# Side-chain recognition between an antibody Fv and Rof

The target was Rof, a transcriptional antiterminator from Gammaproteobacteria. Its binding site was an arginine-rich surface of strands and connecting loops.

Target sequence: MTSDYTPISCELYSEYELAIMRGRTLKVRWKDRYGMDRVETLRPTDLRTRRHAEFMIARNQLGQRRVLRLDRIVETQERGEA

Starting antibody Fv: VH: QVQLQESGPGLVKPSETLSLTCTVSGFITRYDEFHWVRQAPGKGLEWLGVINYNGNTPYNTPFTSRLTISVDTSKNQFSLKLSSVTAADTAVYYCARQDDDFLLHWGQGTLVTVSS VL: EIVLTQSPDFQSVTPKEKVTITCRASQSVEDLLHWYQQKPDQSPKLLIKHASTLASGIPSRFSGSGSGTDFTLTINSLEAEDAATYYCQQDEGVPDTFGQGTKLEIK

Backbone model:
């Protein structure tokens, strides 16, 4: 089956991989699976590929699991000393 | 612990609007998502829609023309209105609070009967 | 819309038996598949989240497995109190959908 997913750039994907490796937190604005706008501070823990789409797995400030489709992430801002 | 309570009229006449309120114990925050799910007598569960703090409300496709879900964060309430009801809308209506991506806290449910 | 098909629709079971209920999704839902128990005149109660993780307070005789399209709920040693209707639910796709339910009764 085809997907409406648009892959993000390799540079951005690598930035997410580095954030995971370094245990960074990100302020993330994204559209969730319902199309609703969300803004949360997230600690990404994994990147996954499924059904021709790529996803970030993360935890928010309440410890809730978030699953974000990478092409629906609107904006990120690294938290911490950057 | 979060508690949810549905309230509203138990009887609604055909062609009229069914109106329900879910009251949330504690505060509604930007992390909260609330769902309406219904169950016709003797039947299974049917998802109706979801709302977040910002008022975005995706609905199940058959209901998009009849269903309105809204939130009033100052009253810790969210509500459902279903217009032009028929006997097929007779059901127990549940509100539920999402955690992660599953429905963790459910209200006790309220039966709405559509009858003349 | 993602259709969830449960099997069986109904099962009459003997206490202490192992019971297996299946849920098949019409397309992959990854691990975004959850199981609920509903006893008569009660609200649904979460049993299993994310395909295989036991919800808080749920007895260890309940377990879940599977990913993608094929999922299984297992009750390893049925208790009389487990007589209920069981639903799978997915929220990978919109709308959220439930299986049609599996009713378990005690022989």
């Amino acid at each position: 089956m085809t997907s409406d997913y648009t892959p993000i750039s390799c540079e951005l994907y690598s930035e997410y991989e580095l954030a995971i490796m370094r245990g960074r937190t990100l302020k993330v604005r994204w559209k969730d699976r319902y199309g609703m706008d969300r803004v949360e501070t997230l600690r990404p823990t994994d990147l996954r590929t499924r059904r021709h789409a790529e996803f970030m797995i993360a935890r928010n400030q309440l410890g809730q699991r978030r699953v974000l489709r990478l092409d629906r992430i609107v904006e990120t801002q690294e938290r911490g000393e950057a | 612990q979060v508690q949810l309570q549905e309230s509203g009229p138990g009887l609604v006449k055909p062609s009229e609007t069914l109106s329900l309120t879910c009251t949330v114990s504690g505060f509604i925050t930007r992390y909260d998502e609330f769902h309406w799910v219904r169950q016709a007598p003797g039947k299974g569960l049917e998802w109706l829609g979801v709302i977040n703090y910002n008022g975005n409300t995706p609905y199940n496709t058959p209901f998009t023309s009849r269903l309105t879900i809204s939130v009033d964060t100052s009253k810790n309430q969210f509500s459902l209105k279903l217009s032009s009801v028929t006997a097929a809308d007779t059901a127990v209506y549940y509100c539920a609070r999402q955690d992660d991506d599953f429905l963790l806290h459910w209200g006790q449910g309220t039966l709405v009967t559509v009858s003349s | 819309e993602i259709v969830l098909t449960q099997s069986p629709d109904f099962q009459s079971v003997t206490p202490k038996e192992k019971v297996t209920i299946t849920c098949r999704a019409s397309q992959s839902v990854e691990d975004l598949l959850h199981w609920y128990q509903q006893k008569p005149d009660q609200s649904p109660k979460l049993l299993i989240k994310h395909a295989s993780t036991l919800a808080s307070g749920i007895p260890s005789r309940f377990s879940g497995s599977g990913s993608g399209t094929d999922f299984t709920l297992t009750i390893n040693s049925l208790e009389a109190e487990d007589a209920a209707t069981y639903y799978c639910q997915q929220d990978e796709g919109v709308p959220d959908t439930f299986g049609q339910g599996t009713k378990l009764e005690i022989k």

Antibody residues are marked HC (heavy chain) or LC (light chain), and unmarked residues belong to Rof. Numbering is sequential along each chain. All structures and outcomes here were computed, and none was measured. Each candidate was made from the running best and compared with it.

## 1. LC Asp96→Arg

LC Asp96, in CDR-L3, lay against Rof Tyr34 and hydrogen-bonded to it. Arginine was predicted to be severely damaging. The complex could not be modelled with confidence, perhaps because a long, positive side chain suited the neighborhood of Arg33 poorly.

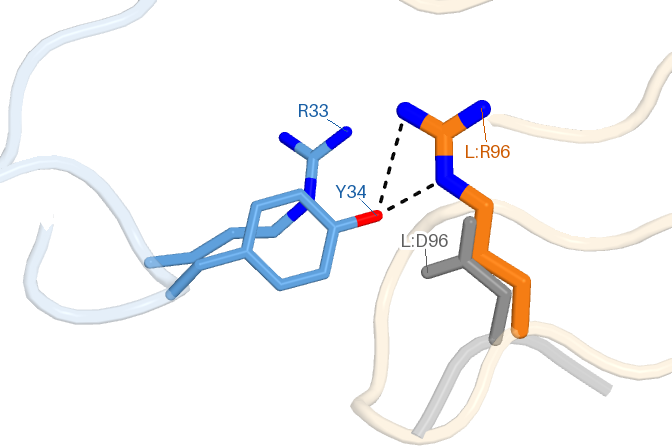
LC Asp96→Arg beside Arg33 and Tyr34, with the old side chain gray, the new one orange and Rof residues blue. These views use one predicted model apiece and draw its polar contacts as dashes; the discussion ignores those that don't recur across predictions.

## 2. LC Asp91→Ala

In CDR-L3, LC Asp91 held Arg33 through packing, a salt bridge and a backbone hydrogen bond. The alanine candidate ranked far better and became the running best. The backbone bond survived, while Arg33 gained a salt bridge to LC Asp96 and a backbone hydrogen bond with LC Gly93. The smaller residue probably let the arginine settle among better-placed partners.

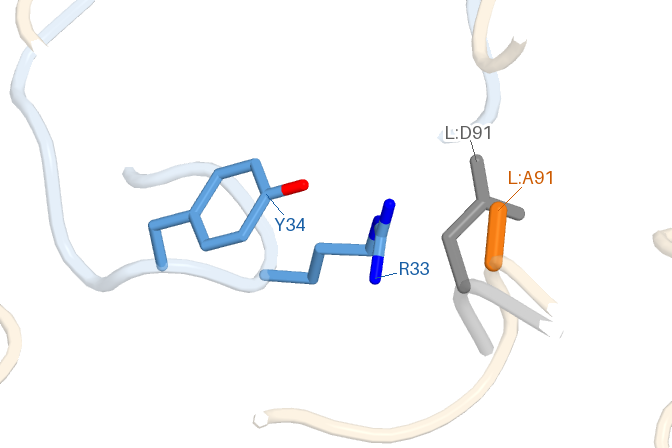
LC Asp91→Ala beside Rof Arg33 and Tyr34.

## 3. LC Gly93→Asn

LC Gly93 now contributed a backbone hydrogen bond to Arg33. With asparagine, predicted binding was weaker. That bond disappeared, and the new residue only grazed Arg51. The loop may have needed glycine's flexibility or small size.

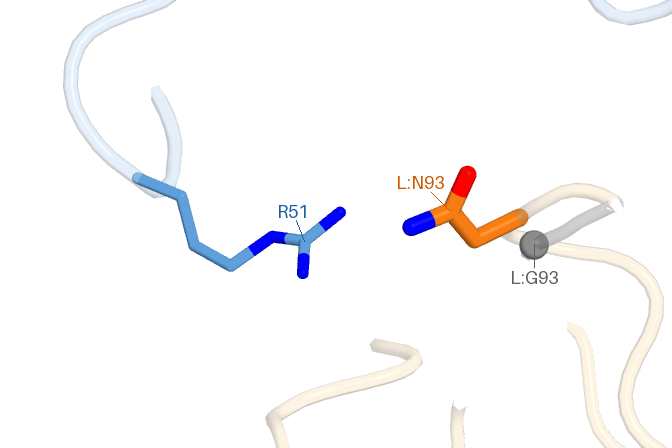
LC Gly93→Asn near Rof Arg51.

## 4. LC Asp96→Trp

In the running best, LC Asp96 paired with Arg33 as well as bonding to Tyr34. Tryptophan ranked far worse and yielded no reliable binding geometry. As with arginine, added bulk and loss of the carboxylate were both plausible causes.

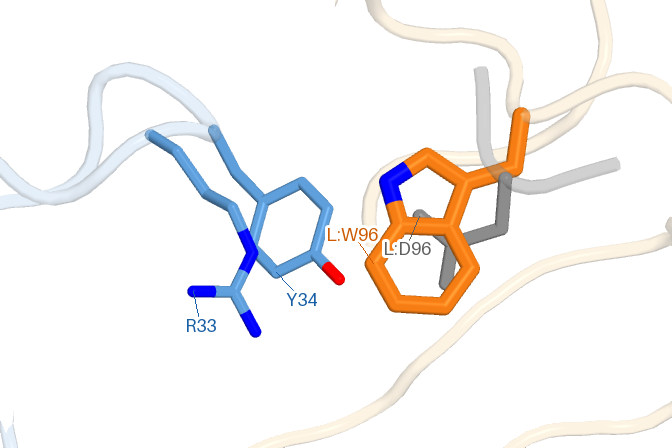
LC Asp96→Trp with Rof Arg33 and Tyr34.

## 5. LC Gly93→Ser

Serine placed a small side chain where LC Gly93 made its backbone bond to Arg33. It was predicted to impair binding greatly. Only marginal contact with Arg33 remained. Both replacements here broke the bond, suggesting a need for glycine, though the contacts did not explain why serine fared worse.

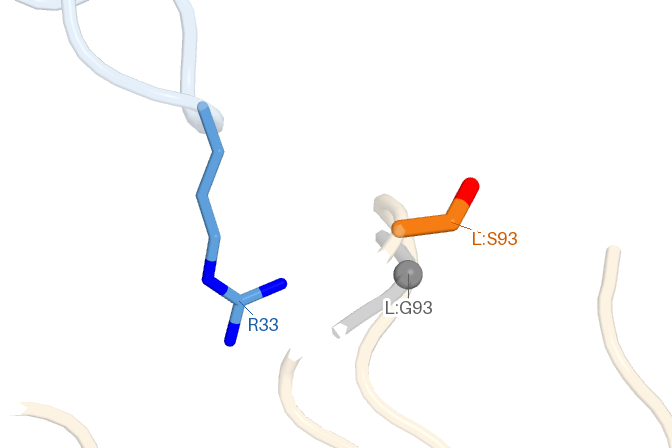
LC Gly93→Ser next to Rof Arg33.

## 6. HC Asn52→Ile

HC Asn52, in CDR-H2, rested against Met36. Predicted binding was much weaker with isoleucine. Although it reached both Met36 and Arg38, HC Glu33 and HC Val50 lost contact with Met36, and HC Tyr31 with Leu62. The branched side chain apparently disturbed the surrounding fit.

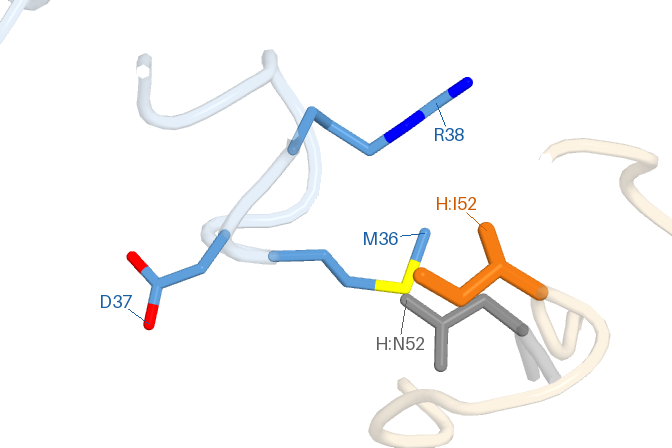
HC Asn52→Ile alongside Rof Met36, Asp37 and Arg38.

## 7. LC Glu30→Asp

LC Glu30, in CDR-L1, formed a salt bridge with Arg50. Aspartate was predicted to improve binding and was carried forward. It bridged to both Arg48 and Arg50, and neighboring LC Asp31 also paired with Arg48. The shorter acid seemed to fit this arginine cluster better.

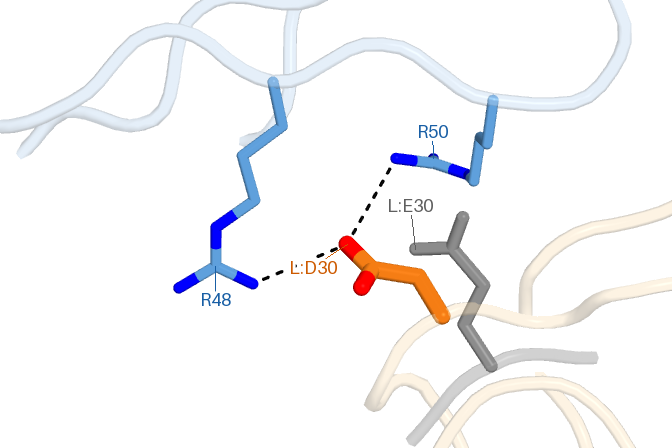
LC Glu30→Asp with Rof Arg48 and Arg50.

## 8. HC Asp100→Ala

HC Asp100, in CDR-H3, touched Gln64 and Arg65 and hydrogen-bonded to the latter's backbone. Alanine was predicted to be tolerated, with no clear gain, so aspartate stayed. Alanine still touched Arg65, and LC Leu32 now met Val67, possibly offsetting the lost bond.

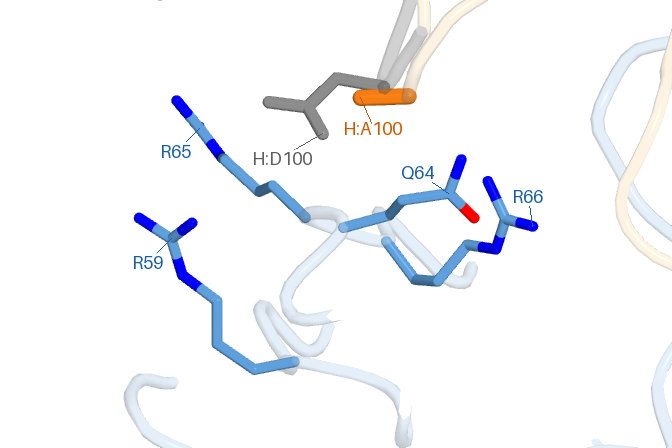
HC Asp100→Ala near Rof Gln64, Arg65 and Arg66.

## 9. HC Tyr31→Met

HC Tyr31, in CDR-H1, lay against Glu40 and Leu62. The methionine candidate ranked worse. It made a backbone hydrogen bond to Arg38 but gave up the tyrosine's packing, and HC Arg30 lost its bond to the Val39 backbone. A flexible chain was probably a poor substitute for the broad ring.

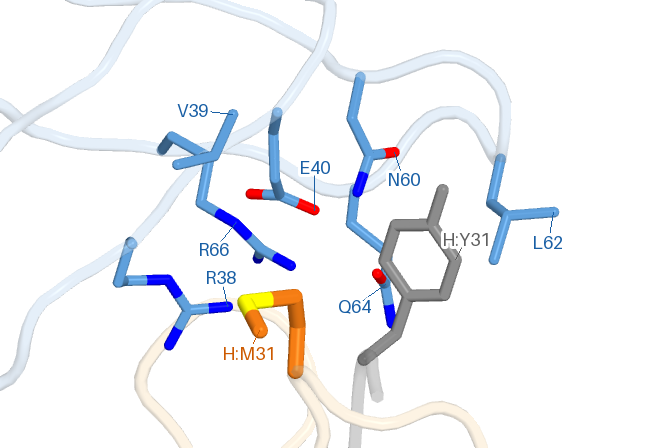
HC Tyr31→Met among Rof Arg38, Glu40 and Leu62.

## 10. HC Asp100→Phe

An aromatic ring replaced the aspartate that contacted Gln64 and Arg65. This was predicted to be highly damaging, and the antibody's placement became uncertain. Since alanine had been tolerated, crowding was a likelier cause than loss of charge.

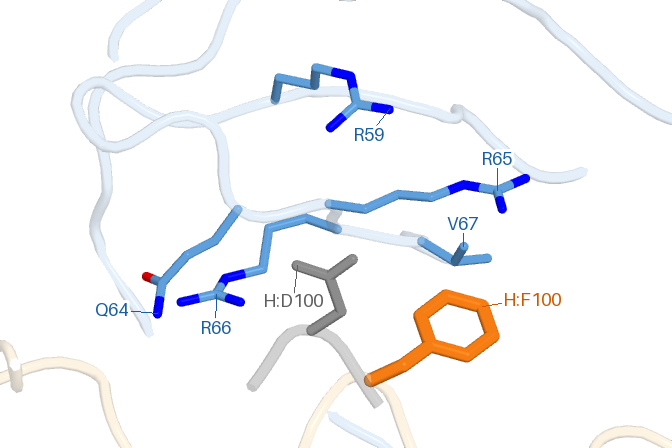
HC Asp100→Phe near Rof Gln64, Arg65 and Val67.

## 11. HC Tyr31→Ala

Alanine removed the ring that met Glu40 and Leu62. Predicted binding was far weaker. The methyl group scarcely reached Arg38 and Glu40, and the salt bridge between LC Asp31 and Arg48 also vanished. The larger penalty than with methionine suggested that side-chain surface mattered here.

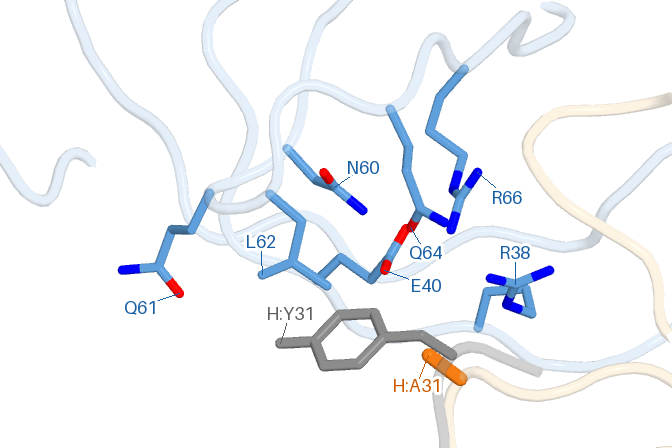
HC Tyr31→Ala with Rof Arg38, Glu40 and Leu62.

## 12. HC Asp100→Tyr

Tyrosine brought a hydroxyl-bearing ring to the position bonded to the Arg65 backbone. The candidate ranked far worse, and no trustworthy model of the complex emerged. Together with phenylalanine, it implied too little room for a ring.

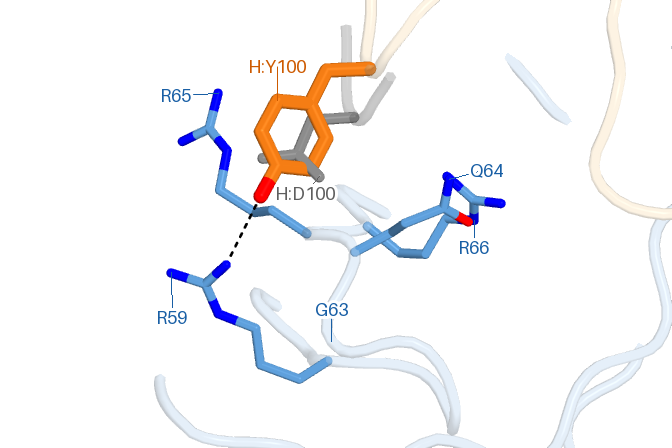
HC Asp100→Tyr beside Rof Gly63, Gln64 and Arg65.

## 13. HC Glu33→Tyr

HC Glu33, in CDR-H1, formed a salt bridge with Arg38 but sat close to the negative Asp32. Tyrosine was predicted to be advantageous and joined the running best. It hydrogen-bonded to Asp32 and Arg38 and nestled against both, as well as Tyr34 and Met36. Backbone hydrogen bonds also appeared from HC Arg30 to Arg38 and from HC Tyr31 to Arg66. Relief of repulsion and broader packing probably outweighed the lost salt bridge.

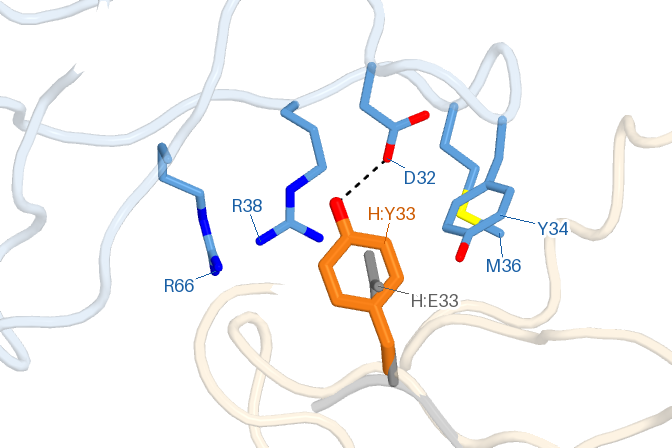
HC Glu33→Tyr among Rof Asp32, Tyr34, Met36 and Arg38.

## 14. HC Tyr33→His

Histidine put a smaller ring in place of the tyrosine linking Asp32 and Arg38. It was predicted to impair binding sharply. The hydrogen bond to Asp32 remained, but Arg38 lost its bonds to this position and HC Arg30, while HC Tyr31 let go of Asn60 and Gln61. Histidine may have been too short to serve both partners.

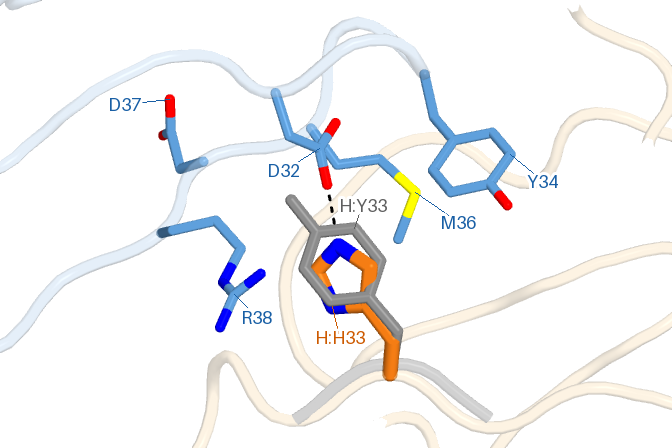
HC Tyr33→His near Rof Asp32 and Arg38, with the old binder superimposed on the new pose.

## 15. HC Tyr59→Phe

HC Tyr59, in CDR-H2, only brushed Tyr34. Phenylalanine ranked about the same and was not retained. It made fuller contact with Tyr34, while HC Val50 lost Met36. The hydroxyl appeared to matter little.

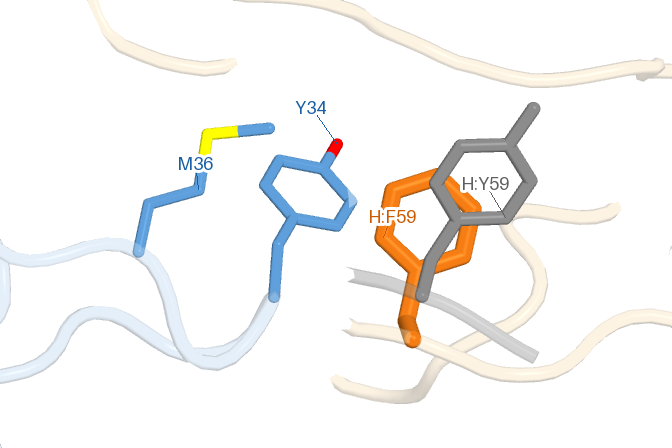
HC Tyr59→Phe beside Rof Tyr34 and Met36.

## 16. LC Val94→Asp

LC Val94, in CDR-L3, leaned against Arg33 and Tyr34. Predicted binding was essentially unchanged with aspartate, and valine stayed. The acid kept the Tyr34 contact but formed no salt bridge with Arg33, which may explain why the extra charge brought no benefit.

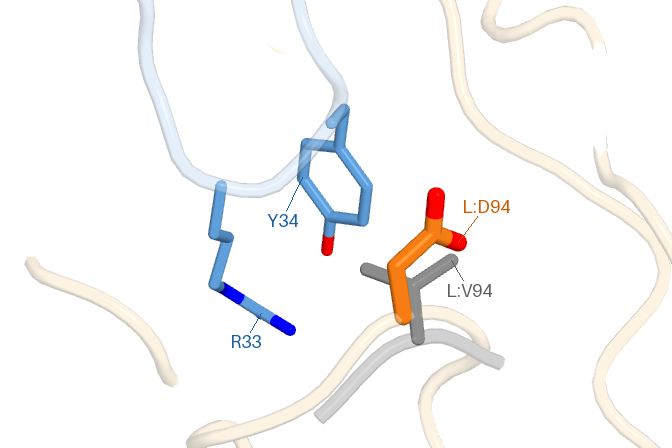
LC Val94→Asp with Rof Arg33 and Tyr34.

## 17. HC Tyr31→Glu

HC Tyr31 now touched Glu40, Asn60 and Leu62, with a hydrogen bond to Gln61 and a backbone bond to Arg66. Glutamate ranked far worse. It gained a salt bridge to Arg38, but the antibody shifted, and HC Val50 and HC Asn52 left Met36. Loss of the ring was again the likely cost, perhaps compounded by placing an acid against Glu40.

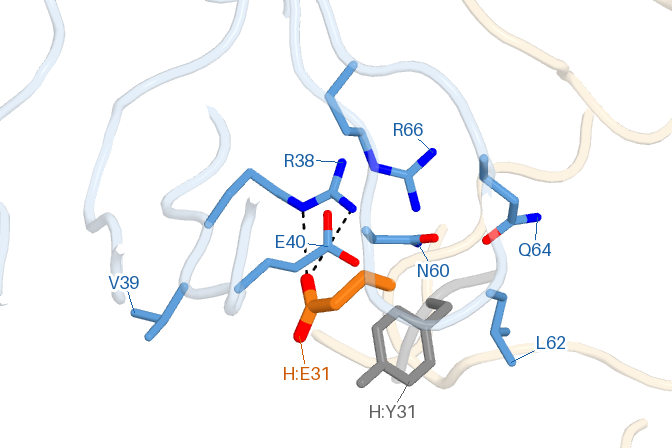
HC Tyr31→Glu among Rof Arg38, Glu40, Asn60 and Leu62.

## The best design and what Rof favors

Candidate 13, combining LC Asp91→Ala + LC Glu30→Asp + HC Glu33→Tyr, was best overall. It ranked far better than the start, and its interface was modelled with confidence.

Final sequence: VH: QVQLQESGPGLVKPSETLSLTCTVSGFITRYDYFHWVRQAPGKGLEWLGVINYNGNTPYNTPFTSRLTISVDTSKNQFSLKLSSVTAADTAVYYCARQDDDFLLHWGQGTLVTVSS VL: EIVLTQSPDFQSVTPKEKVTITCRASQSVDDLLHWYQQKPDQSPKLLIKHASTLASGIPSRFSGSGSGTDFTLTINSLEAEDAATYYCQQAEGVPDTFGQGTKLEIK

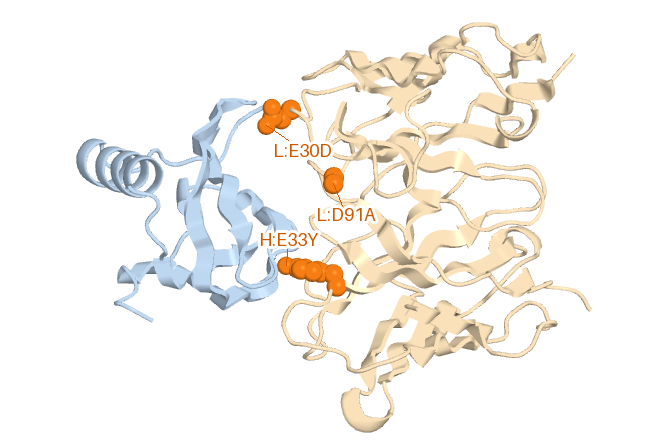
The whole complex, with Rof pale blue, the antibody pale orange and side chains differing from the start as orange spheres.

On the light chain, the predictions favored well-placed acids: LC Asp30, LC Asp31 and LC Glu92 facing the surface formed by Arg48, Arg50, Arg51 and Arg65. Around Arg33 and Tyr34, they favored small LC Ala91, flexible LC Gly93 and the carboxylate of LC Asp96. On the heavy chain, they preferred broad, hydrogen-bonding rings, with HC Tyr31 against Glu40 and Leu62 and HC Tyr33 linking Asp32 and Arg38. HC position 100 was best kept small, and compact, polar HC Asn52 suited the contact with Met36.

The predictions argued against bulk at LC 96 or HC 100, a side chain at LC 93, isoleucine at HC 52 and loss of either CDR-H1 tyrosine. Even on this arginine-rich site, an acid appeared useful only where its length and neighbors suited it.